# Reshaping a nanobody against a Devosia DUF1902 protein

The target is a DUF1902 domain-containing protein from unclassified Devosia.

Target sequence, possibly one domain of the protein: MAKRAFYVRAKWDPTSRVYYTDSDIVGLHVEASTIEELEAIVMEVAPELIVSNHLSADDLVNKPMRELVPAILFEKPLAKAS

Starting nanobody, numbered sequentially rather than by an antibody scheme: QVQLQESGGGLVQAGGSLRLSCAASGTTISNKAMGWYRQAPGKQREWVAGINRADSTDYADFVKGRFTISRDNAKNTVFLQMNSLKPEDTAVYYCNRDAIRRGEEDWPWGKGTQVTVSS

Predicted starting complex, target first:
């Protein structure tokens, strides 16, 4: 089975002045006031959620550790003049 | 202080439907990710569904296709429409925030609302 890649897209809420996540990782809901903090929290918690929600027990037993580290594509919002 | 009050539970036959409500006070939910959780006797509380601040929804696999989370920001209320109920759905249902954040204290849990599904 090919290694799965997941995306995490950072979105900005201008009313609340908060970044929040849009992702195909089930259960990944992260919010932060800076993009750097958002990315740090995402990278800290996403592996556990991927293990819990996207890997089978068979994957955990039969794959080497390197194959269990998911590819996570973190997408920042577009830069704009401000 | 944040307070959460769940309602709408009850006894229902398998295959039936219920609509749960969660009224929030002490905060506005329109700028928050909100979620539903459940806890069956002898089990840990588990996440069921979430709705983010932009109304994007996400569901645990065991309820996908049967449950729908929604909210009414004017009423500061989150809902869980539960269809095709199974005995395995029997639990106390709770709402709470559904976002990982640093430096913020957890909200208190409400009393929950009991859902009992008979076969």
């Amino acid at each position: 089975m090919a290694k799965r890649a997941f995306y995490v897209r950072a979105k900005w809420d201008p009313t609340s002045r908060v970044y929040y996540t849009d992702s195909d990782i089930v259960g990944l809901h992260v919010e932060a006031s800076t993009i750097e903090e958002l990315e740090a929290i995402v990278m800290e918690v996403a592996p556990e959620l991927i293990v819990s929600n996207h890997l089978s027990a068979d994957d955990l037993v039969n794959k080497p550790m390197r194959e269990l580290v998911p590819a996570i594509l973190f997408e920042k919002p577009l830069a704009k003049a401000s | 202080q944040v307070q959460l009050q769940e309602s709408g539970g009850g006894l229902v036959q398998a295959g039936g439907s219920l609509r749960l409500s969660c009224a929030a006070s002490g905060t506005t939910i329109s700028n928050k990710a909100m979620g539903w959780y459940r806890q069956a006797p002898g089990k840990q509380r588990e996440w069921v569904a979430g709705i983010n601040r932009a109304d994007s929804t996400d569901y645990a696999d065991f309820v996908k296709g049967r449950f729908t989370i929604s909210r009414d920001n004017a009423k500061n209320t989150v809902f869980l429409q539960m269809n095709s109920l199974k005995p395995e759905d029997t639990a106390v249902y709770y709402c709470n925030r559904d976002a990982i954040r640093r430096g913020e204290e957890d909200w208190p849990w409400g009393k929950g609302t009991q859902v009992t599904v008979s076969s």

All structures and outcomes here are computed predictions about the interface, not measurements.

## Round 1: histidine in place of Asn31, methionine in place of Ile100, proline in place of Arg102

Problem: The binder's Asn31 (CDR1) grazes target Ser16. In CDR3, Ile100 forms backbone hydrogen bonds with target His29 and Glu31 and rests on Ile41 and Val45, while Arg102 meets target Ile41 and salt-bridges Glu44. Would predicted binding be better or worse after these substitutions?

Solution: Worse, apparently, with no reliable pose. Proline cannot keep the salt bridge, but any of the three could be responsible.

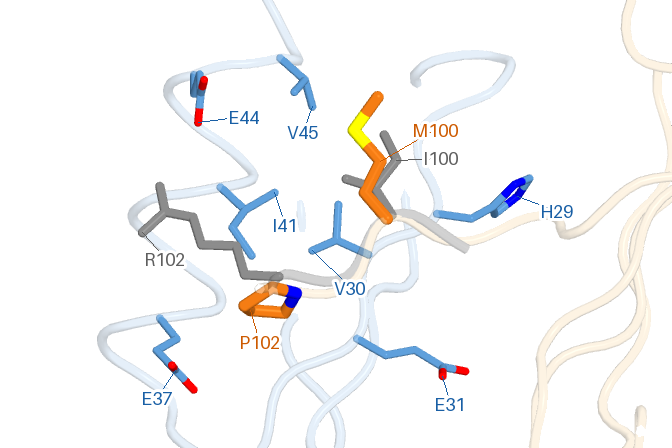
Methionine 100 and proline 102 near target His29, Glu31, Ile41 and Glu44, with old side chains gray, new ones orange and target residues blue. Dashes in these pictures mark polar contacts in a single prediction; a bond that most other predictions lack is treated as absent in the text.

## Round 2: proline in place of Ile100

Problem: The binder's Ile100 pairs its backbone with target His29 and Glu31. Is the proline variant a stronger predicted binder?

Solution: No, it is far weaker, and no convincing complex emerges. Proline lacks an amide hydrogen and restricts the backbone, which probably breaks this strand-like pairing.

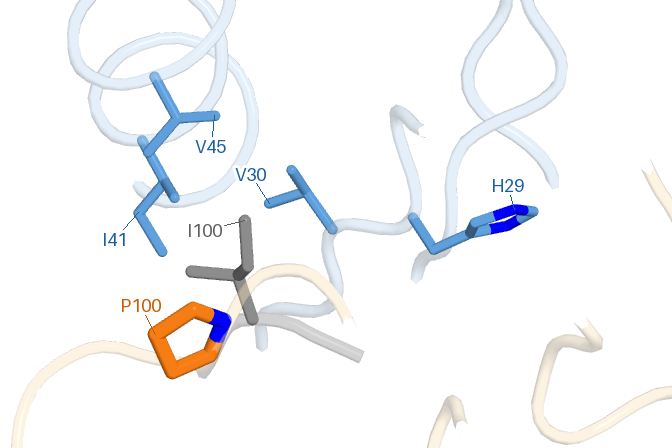
Proline 100 beside target His29, Val30, Ile41 and Val45.

## Round 3: lysine in place of Arg102

Problem: The binder's Arg102 reaches Ile41 and Glu44 on the target's helix. Does lysine improve modelled binding?

Solution: No, it is roughly neutral, so arginine stays. Lysine only brushes target Glu37 and Ile41, and binder Asp58 loses its packing on target Val26. The salt bridge seems dispensable, at least while a positive charge remains near these glutamates.

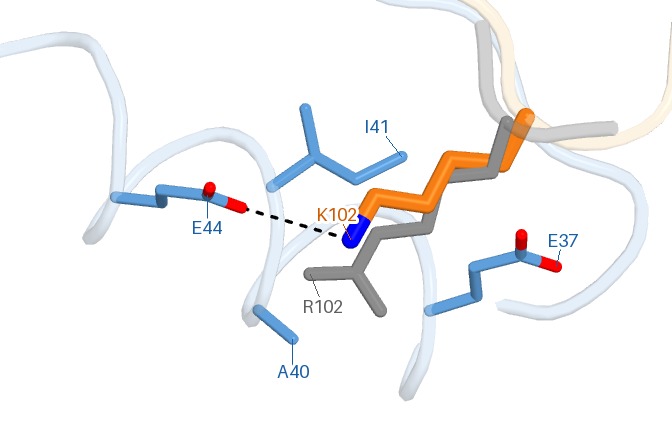
Lysine 102 near target Glu37, Ile41 and Glu44.

## Round 4: serine in place of Asn52, lysine in place of Tyr59, lysine in place of Asp98

Problem: In the binder's CDR2, Asn52 skims target Tyr20, Thr21 and His29, and Tyr59 skims Val26. Asp98 (CDR3) lies against target His29. Is the binder expected to bind better with this trio?

Solution: No, worse, and its placement is uncertain. These modest contacts do not reveal why.

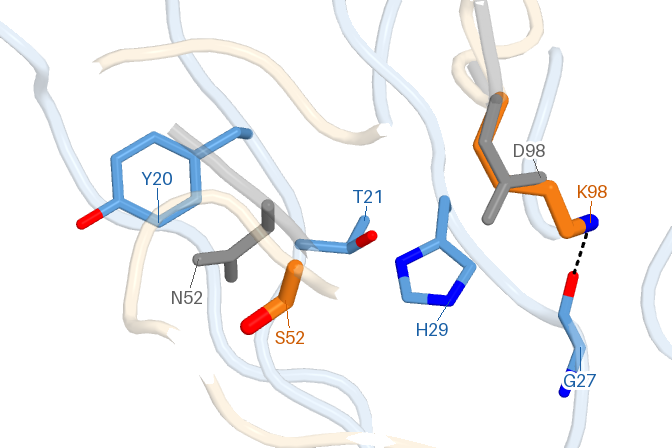
Lysine 98 and serine 52 with target Tyr20, Thr21 and His29.

## Round 5: serine in place of Arg53, glycine in place of Asp98, isoleucine in place of Arg102

Problem: The binder's Arg53 (CDR2) salt-bridges target Asp13 and Glu31, hydrogen-bonds to Ser16 and lies over Val18 and Tyr20. Asp98 contacts target His29, and Arg102 contacts Ile41 and Glu44. True or false: these substitutions change predicted binding very little.

Solution: False; it deteriorates sharply, leaving no dependable pose. Removing two arginines from an acidic surface is a plausible cause.

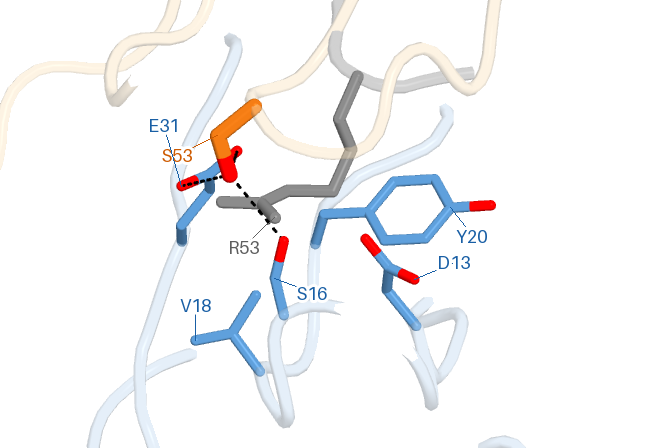
Serine 53 facing target Asp13, Ser16, Tyr20 and Glu31.

## Round 6: leucine in place of Asp98

Problem: The binder's Asp98 sits against target His29. Would dropping this variant from the panel mean missing a better predicted binder?

Solution: Yes, keep it; it is predicted to bind better and becomes the incumbent. Leucine still meets His29, and binder Ala99 now does too, though Asp58 loses its packing on target Val26. Shedding a negative charge near an acidic target may be what helps.

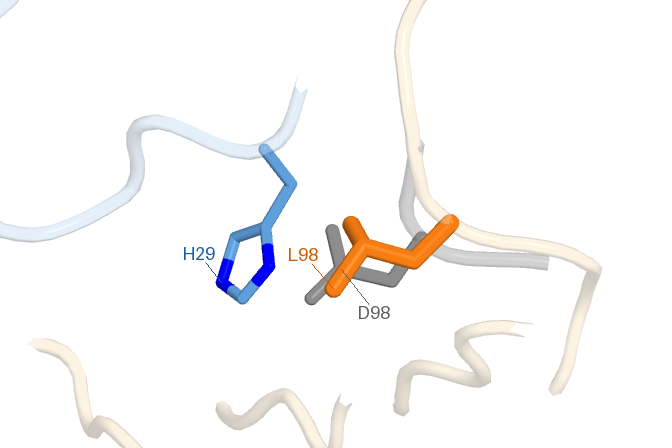
Leucine 98 beside target His29.

## Round 7: histidine in place of Arg53, leucine in place of Ile100, asparagine in place of Arg102

Problem: The binder's Arg53 bridges target Asp13 and Glu31, Ile100 rests on Ile41 and Val45, and Arg102 pairs with Glu44. Would modelled binding be better or worse afterwards?

Solution: Much worse, without a trustworthy pose. Both arginines are gone again, which probably matters, although leucine's share is unknown.

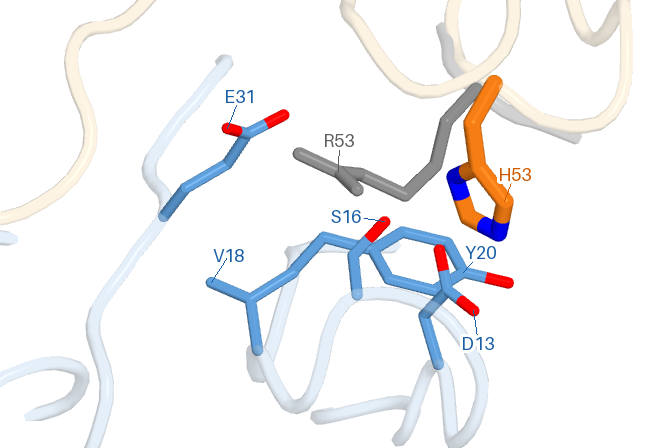
Histidine 53, laid onto the earlier design's pose, near target Asp13, Tyr20 and Glu31.

## Round 8: histidine in place of Ala54, phenylalanine in place of Tyr59, histidine in place of Arg102

Problem: The binder's Ala54 (CDR2) abuts target Tyr20, Tyr59 grazes Val26, and Arg102 contacts Glu37, Ile41 and Glu44. Is this variant a stronger predicted binder?

Solution: No, it is far weaker and finds no clear docking position. Crowding at 54 or lost charge at 102 could each contribute.

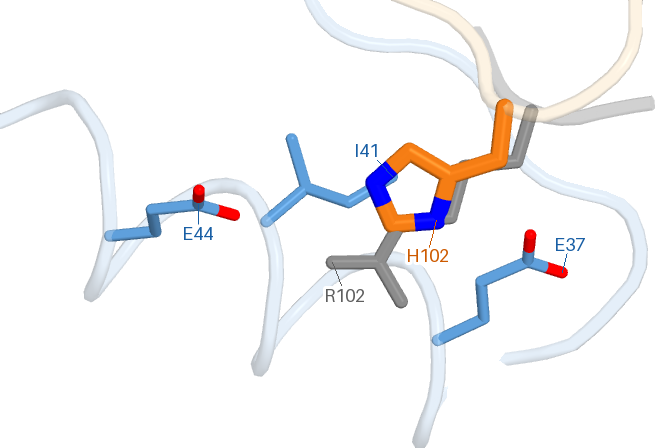
Histidine 102 near target Glu37, Ile41 and Glu44.

## Round 9: asparagine in place of Arg53

Problem: The binder's Arg53 links target Asp13, Ser16, Tyr20 and Glu31. Does asparagine improve computed binding?

Solution: No, it makes it worse. Asparagine keeps only Tyr20. Binder Asn31 picks up target Thr15, but Ala54 leaves target Tyr20 and Ala99 leaves His29. This lone substitution suggests that the site needs arginine's reach and charge to engage both carboxylates.

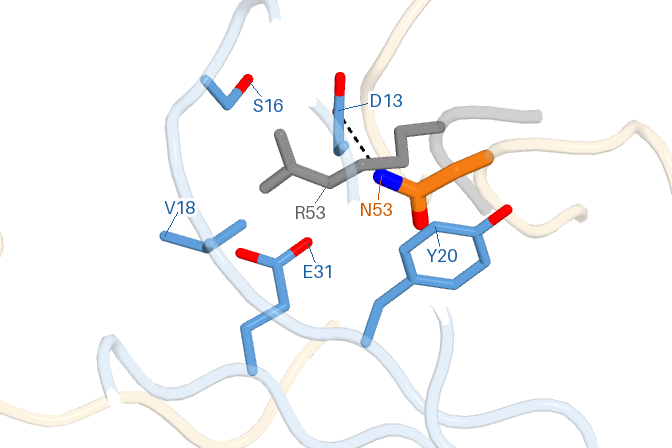
Asparagine 53 amid target Asp13, Ser16, Tyr20 and Glu31.

## Round 10: proline in place of Ala33, serine in place of Arg53, serine in place of Leu98

Problem: The binder's Ala33 (CDR1) brushes target Glu31, Arg53 bridges Asp13 and Glu31, and Leu98 leans on His29. Is better binding predicted with these substitutions?

Solution: No, far worse, and the pose is unresolved. Losing Arg53 is a likely factor, perhaps compounded by proline stiffening CDR1.

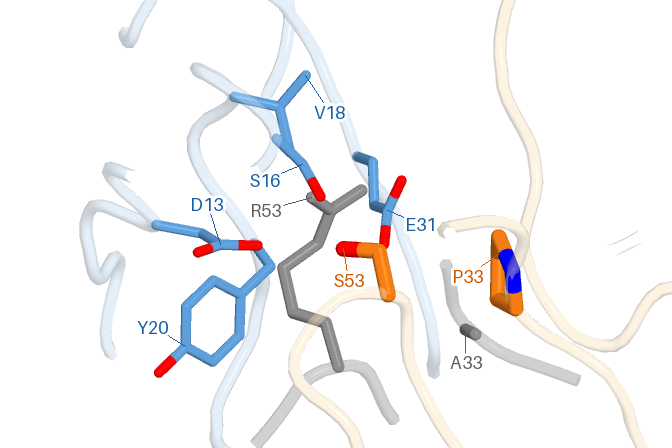
Serine 53 and proline 33 near target Asp13, Tyr20 and Glu31.

## Round 11: serine in place of Thr57, valine in place of Leu98, valine in place of Ile100

Problem: The binder's Thr57 (CDR2) has no consistent partner, Leu98 meets target His29, and Ile100 covers Ile41 and Val45 alongside its backbone bonds. True or false: predicted binding differs very little from the incumbent's.

Solution: True, and the incumbent stays. Ser57 remains free, Val98 keeps His29, and Val100 keeps the backbone bonds and Ile41 but not Val45. Binder Arg101 gains target Glu31 while Ala99 loses His29. Slightly smaller hydrophobic residues seem tolerable here.

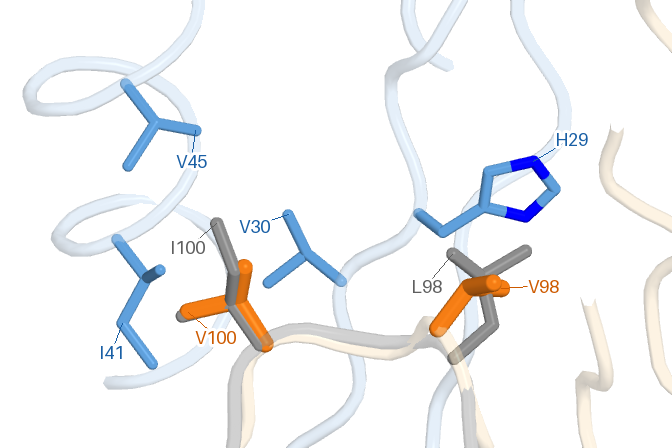
Valines 100 and 98 with target His29, Ile41 and Val45.

## Round 12: isoleucine in place of Ala99

Problem: The binder's Ala99 (CDR3) nestles against target His29 and Glu31. Would skipping this variant mean missing a better predicted binder?

Solution: No, drop it; predicted binding declines steeply. Isoleucine retains only Glu31. Its branched bulk probably fits poorly where the two backbones approach each other.

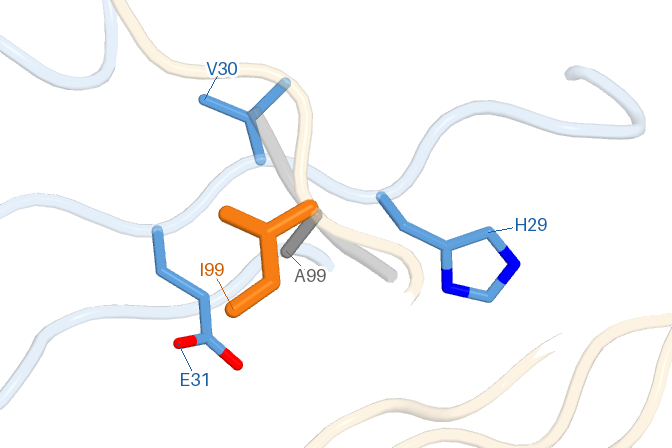
Isoleucine 99 beside target His29, Val30 and Glu31.

## Round 13: methionine in place of Asn52, phenylalanine in place of Tyr59, valine in place of Ile100

Problem: The binder's Asn52 skims target Tyr20, Thr21 and His29, Tyr59 skims Val26, and Ile100 holds His29, Glu31, Ile41 and Val45. Would predicted binding be better or worse afterwards?

Solution: Far worse, with no settled pose. Val100 was tolerated in round 11, so suspicion falls on the two CDR2 substitutions.

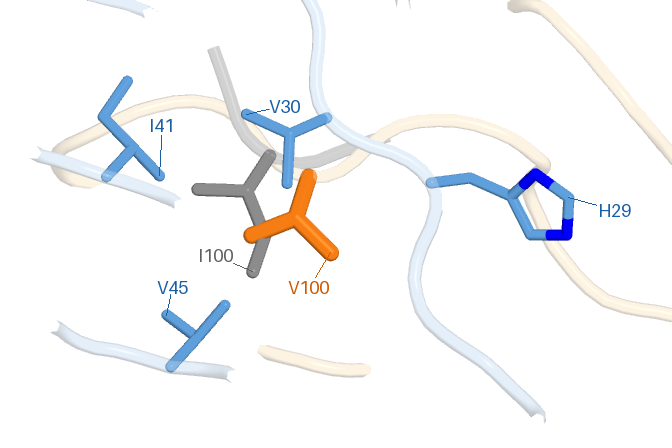
Valine 100 near target His29, Ile41 and Val45.

## Round 14: threonine in place of Asn31, leucine in place of Arg53, alanine in place of Arg102

Problem: The incumbent's Asn31 hydrogen-bonds to target Ser16, Arg53 salt-bridges Asp13 and Glu31, and Arg102 salt-bridges Glu44. Is this variant a stronger modelled binder?

Solution: No, it is weaker. Thr31 bonds to Ser16 through its backbone, Leu53 touches target Asp13, Tyr20 and Glu31, and Ala102 touches only Glu37. Binder Ala54 also leaves Tyr20. Nonpolar packing apparently cannot replace the charge pairs.

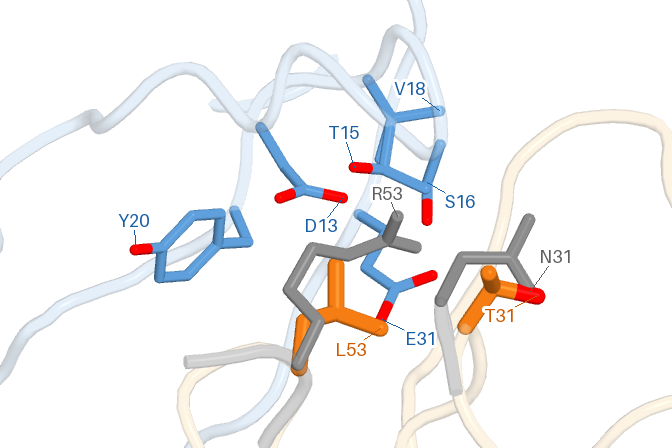
Leucine 53 and threonine 31 with target Asp13, Ser16, Tyr20 and Glu31.

## Round 15: glycine in place of Ala54, glycine in place of Leu98, lysine in place of Arg101

Problem: The binder's Ala54 abuts target Tyr20, Leu98 leans on His29, and Arg101 (CDR3) grazes Glu31. Do these substitutions improve predicted binding?

Solution: Yes, and all three enter the new incumbent. The glycines only brush their old partners, while Lys101 lies against target Val18 and Glu31. Binder Asn52 now packs against target Tyr20 and hydrogen-bonds to Thr21's backbone, and Arg53 adds packing on Glu31. Binder Asn31 loses its bond to target Ser16, and Ile100 loses Ile41. Less bulk may let the loops reseat, but no single substitution can claim the gain.

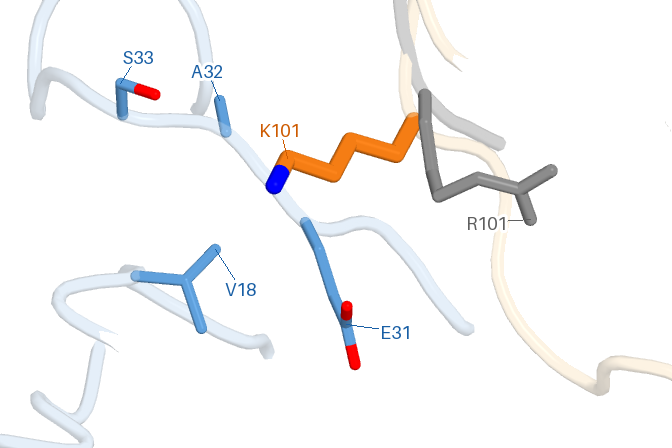
Lysine 101 near target Val18 and Glu31.

## Round 16: glycine in place of Asn31, aspartate in place of Gly54, glutamine in place of Ile100

Problem: The binder's Asn31 grazes target Asp13, Gly54 grazes Tyr20, and Ile100 pairs with His29 and Glu31 while touching Val45. Is the binder expected to bind better with this set?

Solution: No, far worse, and no credible pose appears. An added acid near an acidic surface and a polar group on a hydrophobic patch are both plausible liabilities.

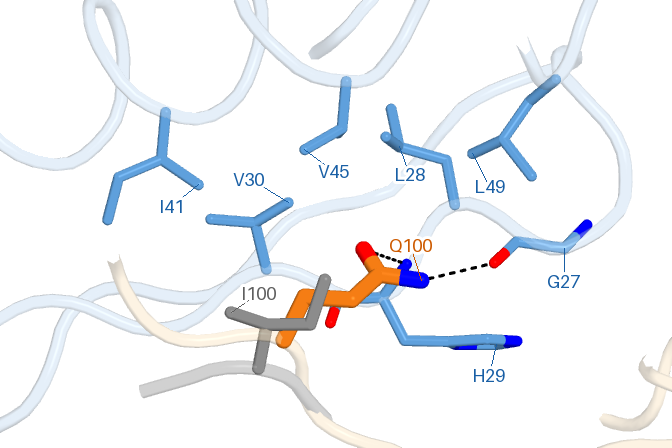
Glutamine 100 near target His29, Ile41, Val45 and Leu49.

## Round 17: histidine in place of Asn52, lysine in place of Arg53, glutamine in place of Gly98

Problem: The binder's Asn52 engages target Tyr20 and Thr21, Arg53 bonds to Asp13, Ser16 and Glu31, and Gly98 brushes His29. True or false: these substitutions change computed binding very little.

Solution: False; it deteriorates greatly, and the docking is unclear. Lysine lacks arginine's forked hydrogen-bonding tip, though the added bulk at 52 and 98 could also matter.

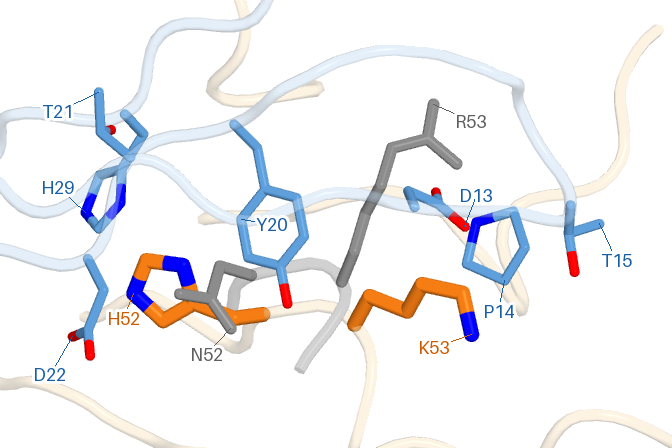
Lysine 53 and histidine 52 near target Asp13, Tyr20, Thr21 and His29.

## Round 18: glycine in place of Ala33, arginine in place of Tyr59, glutamate in place of Asp106

Problem: The binder's Ala33 brushes target Glu31, Tyr59 brushes Val26, and Asp106 (CDR3) has no regular partner. Would dropping this variant mean missing a better predicted binder?

Solution: Yes, keep it; predicted binding improves, making it the incumbent. Gly33's backbone hydrogen-bonds to target Glu31, which also gains a salt bridge from binder Arg97. Arg59 still just grazes Val26, and Glu106 stays unengaged. Removing a methyl group may make room for Glu31, although that substitution is not tested alone.

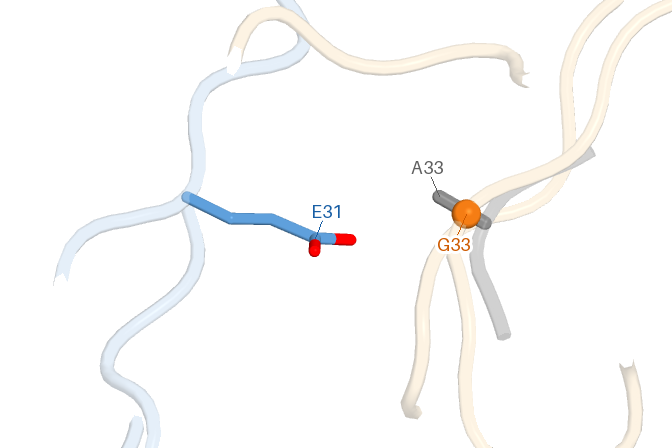
Glycine 33 beside target Glu31.

## Round 19: leucine in place of Asn31, asparagine in place of Gly98, arginine in place of Lys101

Problem: The incumbent's Asn31 hydrogen-bonds to target Ser16, Gly98 brushes His29, and Lys101 meets Val18 and Glu31. Would predicted binding be better or worse afterwards?

Solution: Worse, apparently. Leu31 rests on target Thr15, Asn98 on His29, and Arg101 on Glu31 alone. Binder Gly33 and Arg97 lose their bonds to Glu31, and Ala99 leaves His29. The larger side chains may together unsettle the network around Glu31.

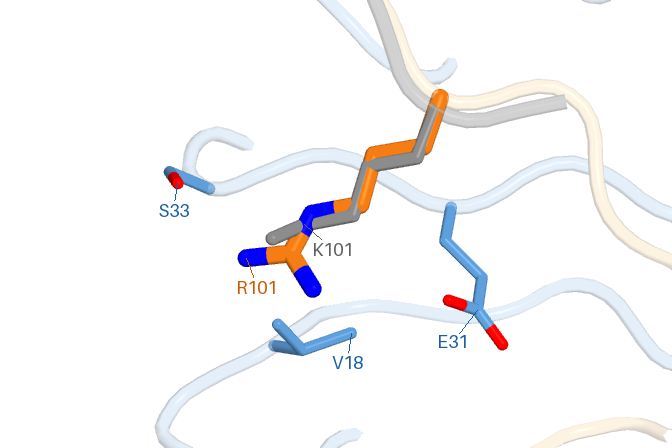
Arginine 101 near target Val18, Glu31 and Ser33.

## What this target wants

The best design comes from round 18 and carries Gly33, Gly54, Arg59, Gly98, Lys101 and Glu106. It is predicted to bind far better than the start, with moderate confidence in its interface.

Final sequence: QVQLQESGGGLVQAGGSLRLSCAASGTTISNKGMGWYRQAPGKQREWVAGINRGDSTDRADFVKGRFTISRDNAKNTVFLQMNSLKPEDTAVYYCNRGAIKRGEEEWPWGKGTQVTVSS

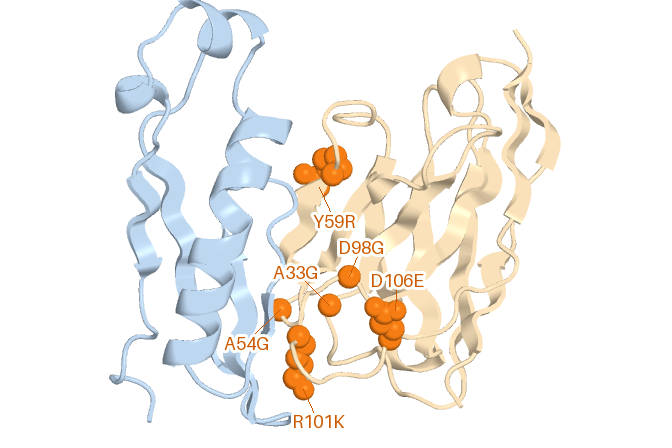
The final complex, with the target pale blue, the binder pale orange and side chains that differ from the start as orange spheres.

The predictions favor surrounding target Glu31 with positive charges and hydrogen-bond donors. Binder Arg53 bridges it to Asp13, supported by Arg97, Lys101 and the Gly33 backbone. Every variant lacking Arg53 fares worse.

They also favor a branched hydrophobic residue at binder position 100, facing the target's helix, with its backbone free to pair with His29 and Glu31. Position 99 does best small, position 98 uncharged, and position 102 positive. Around the edges, binder Asn31 holds target Ser16, Asn52 holds Tyr20 and Thr21, and Asp58 and framework Trp47 hold the loop from Val26 to His29.

The clearest things to avoid are proline at 100, bulk at 99 and loss of Arg53. The glycines at 33, 54 and 98 suggest that a close fit matters too, though they are only tested in combinations.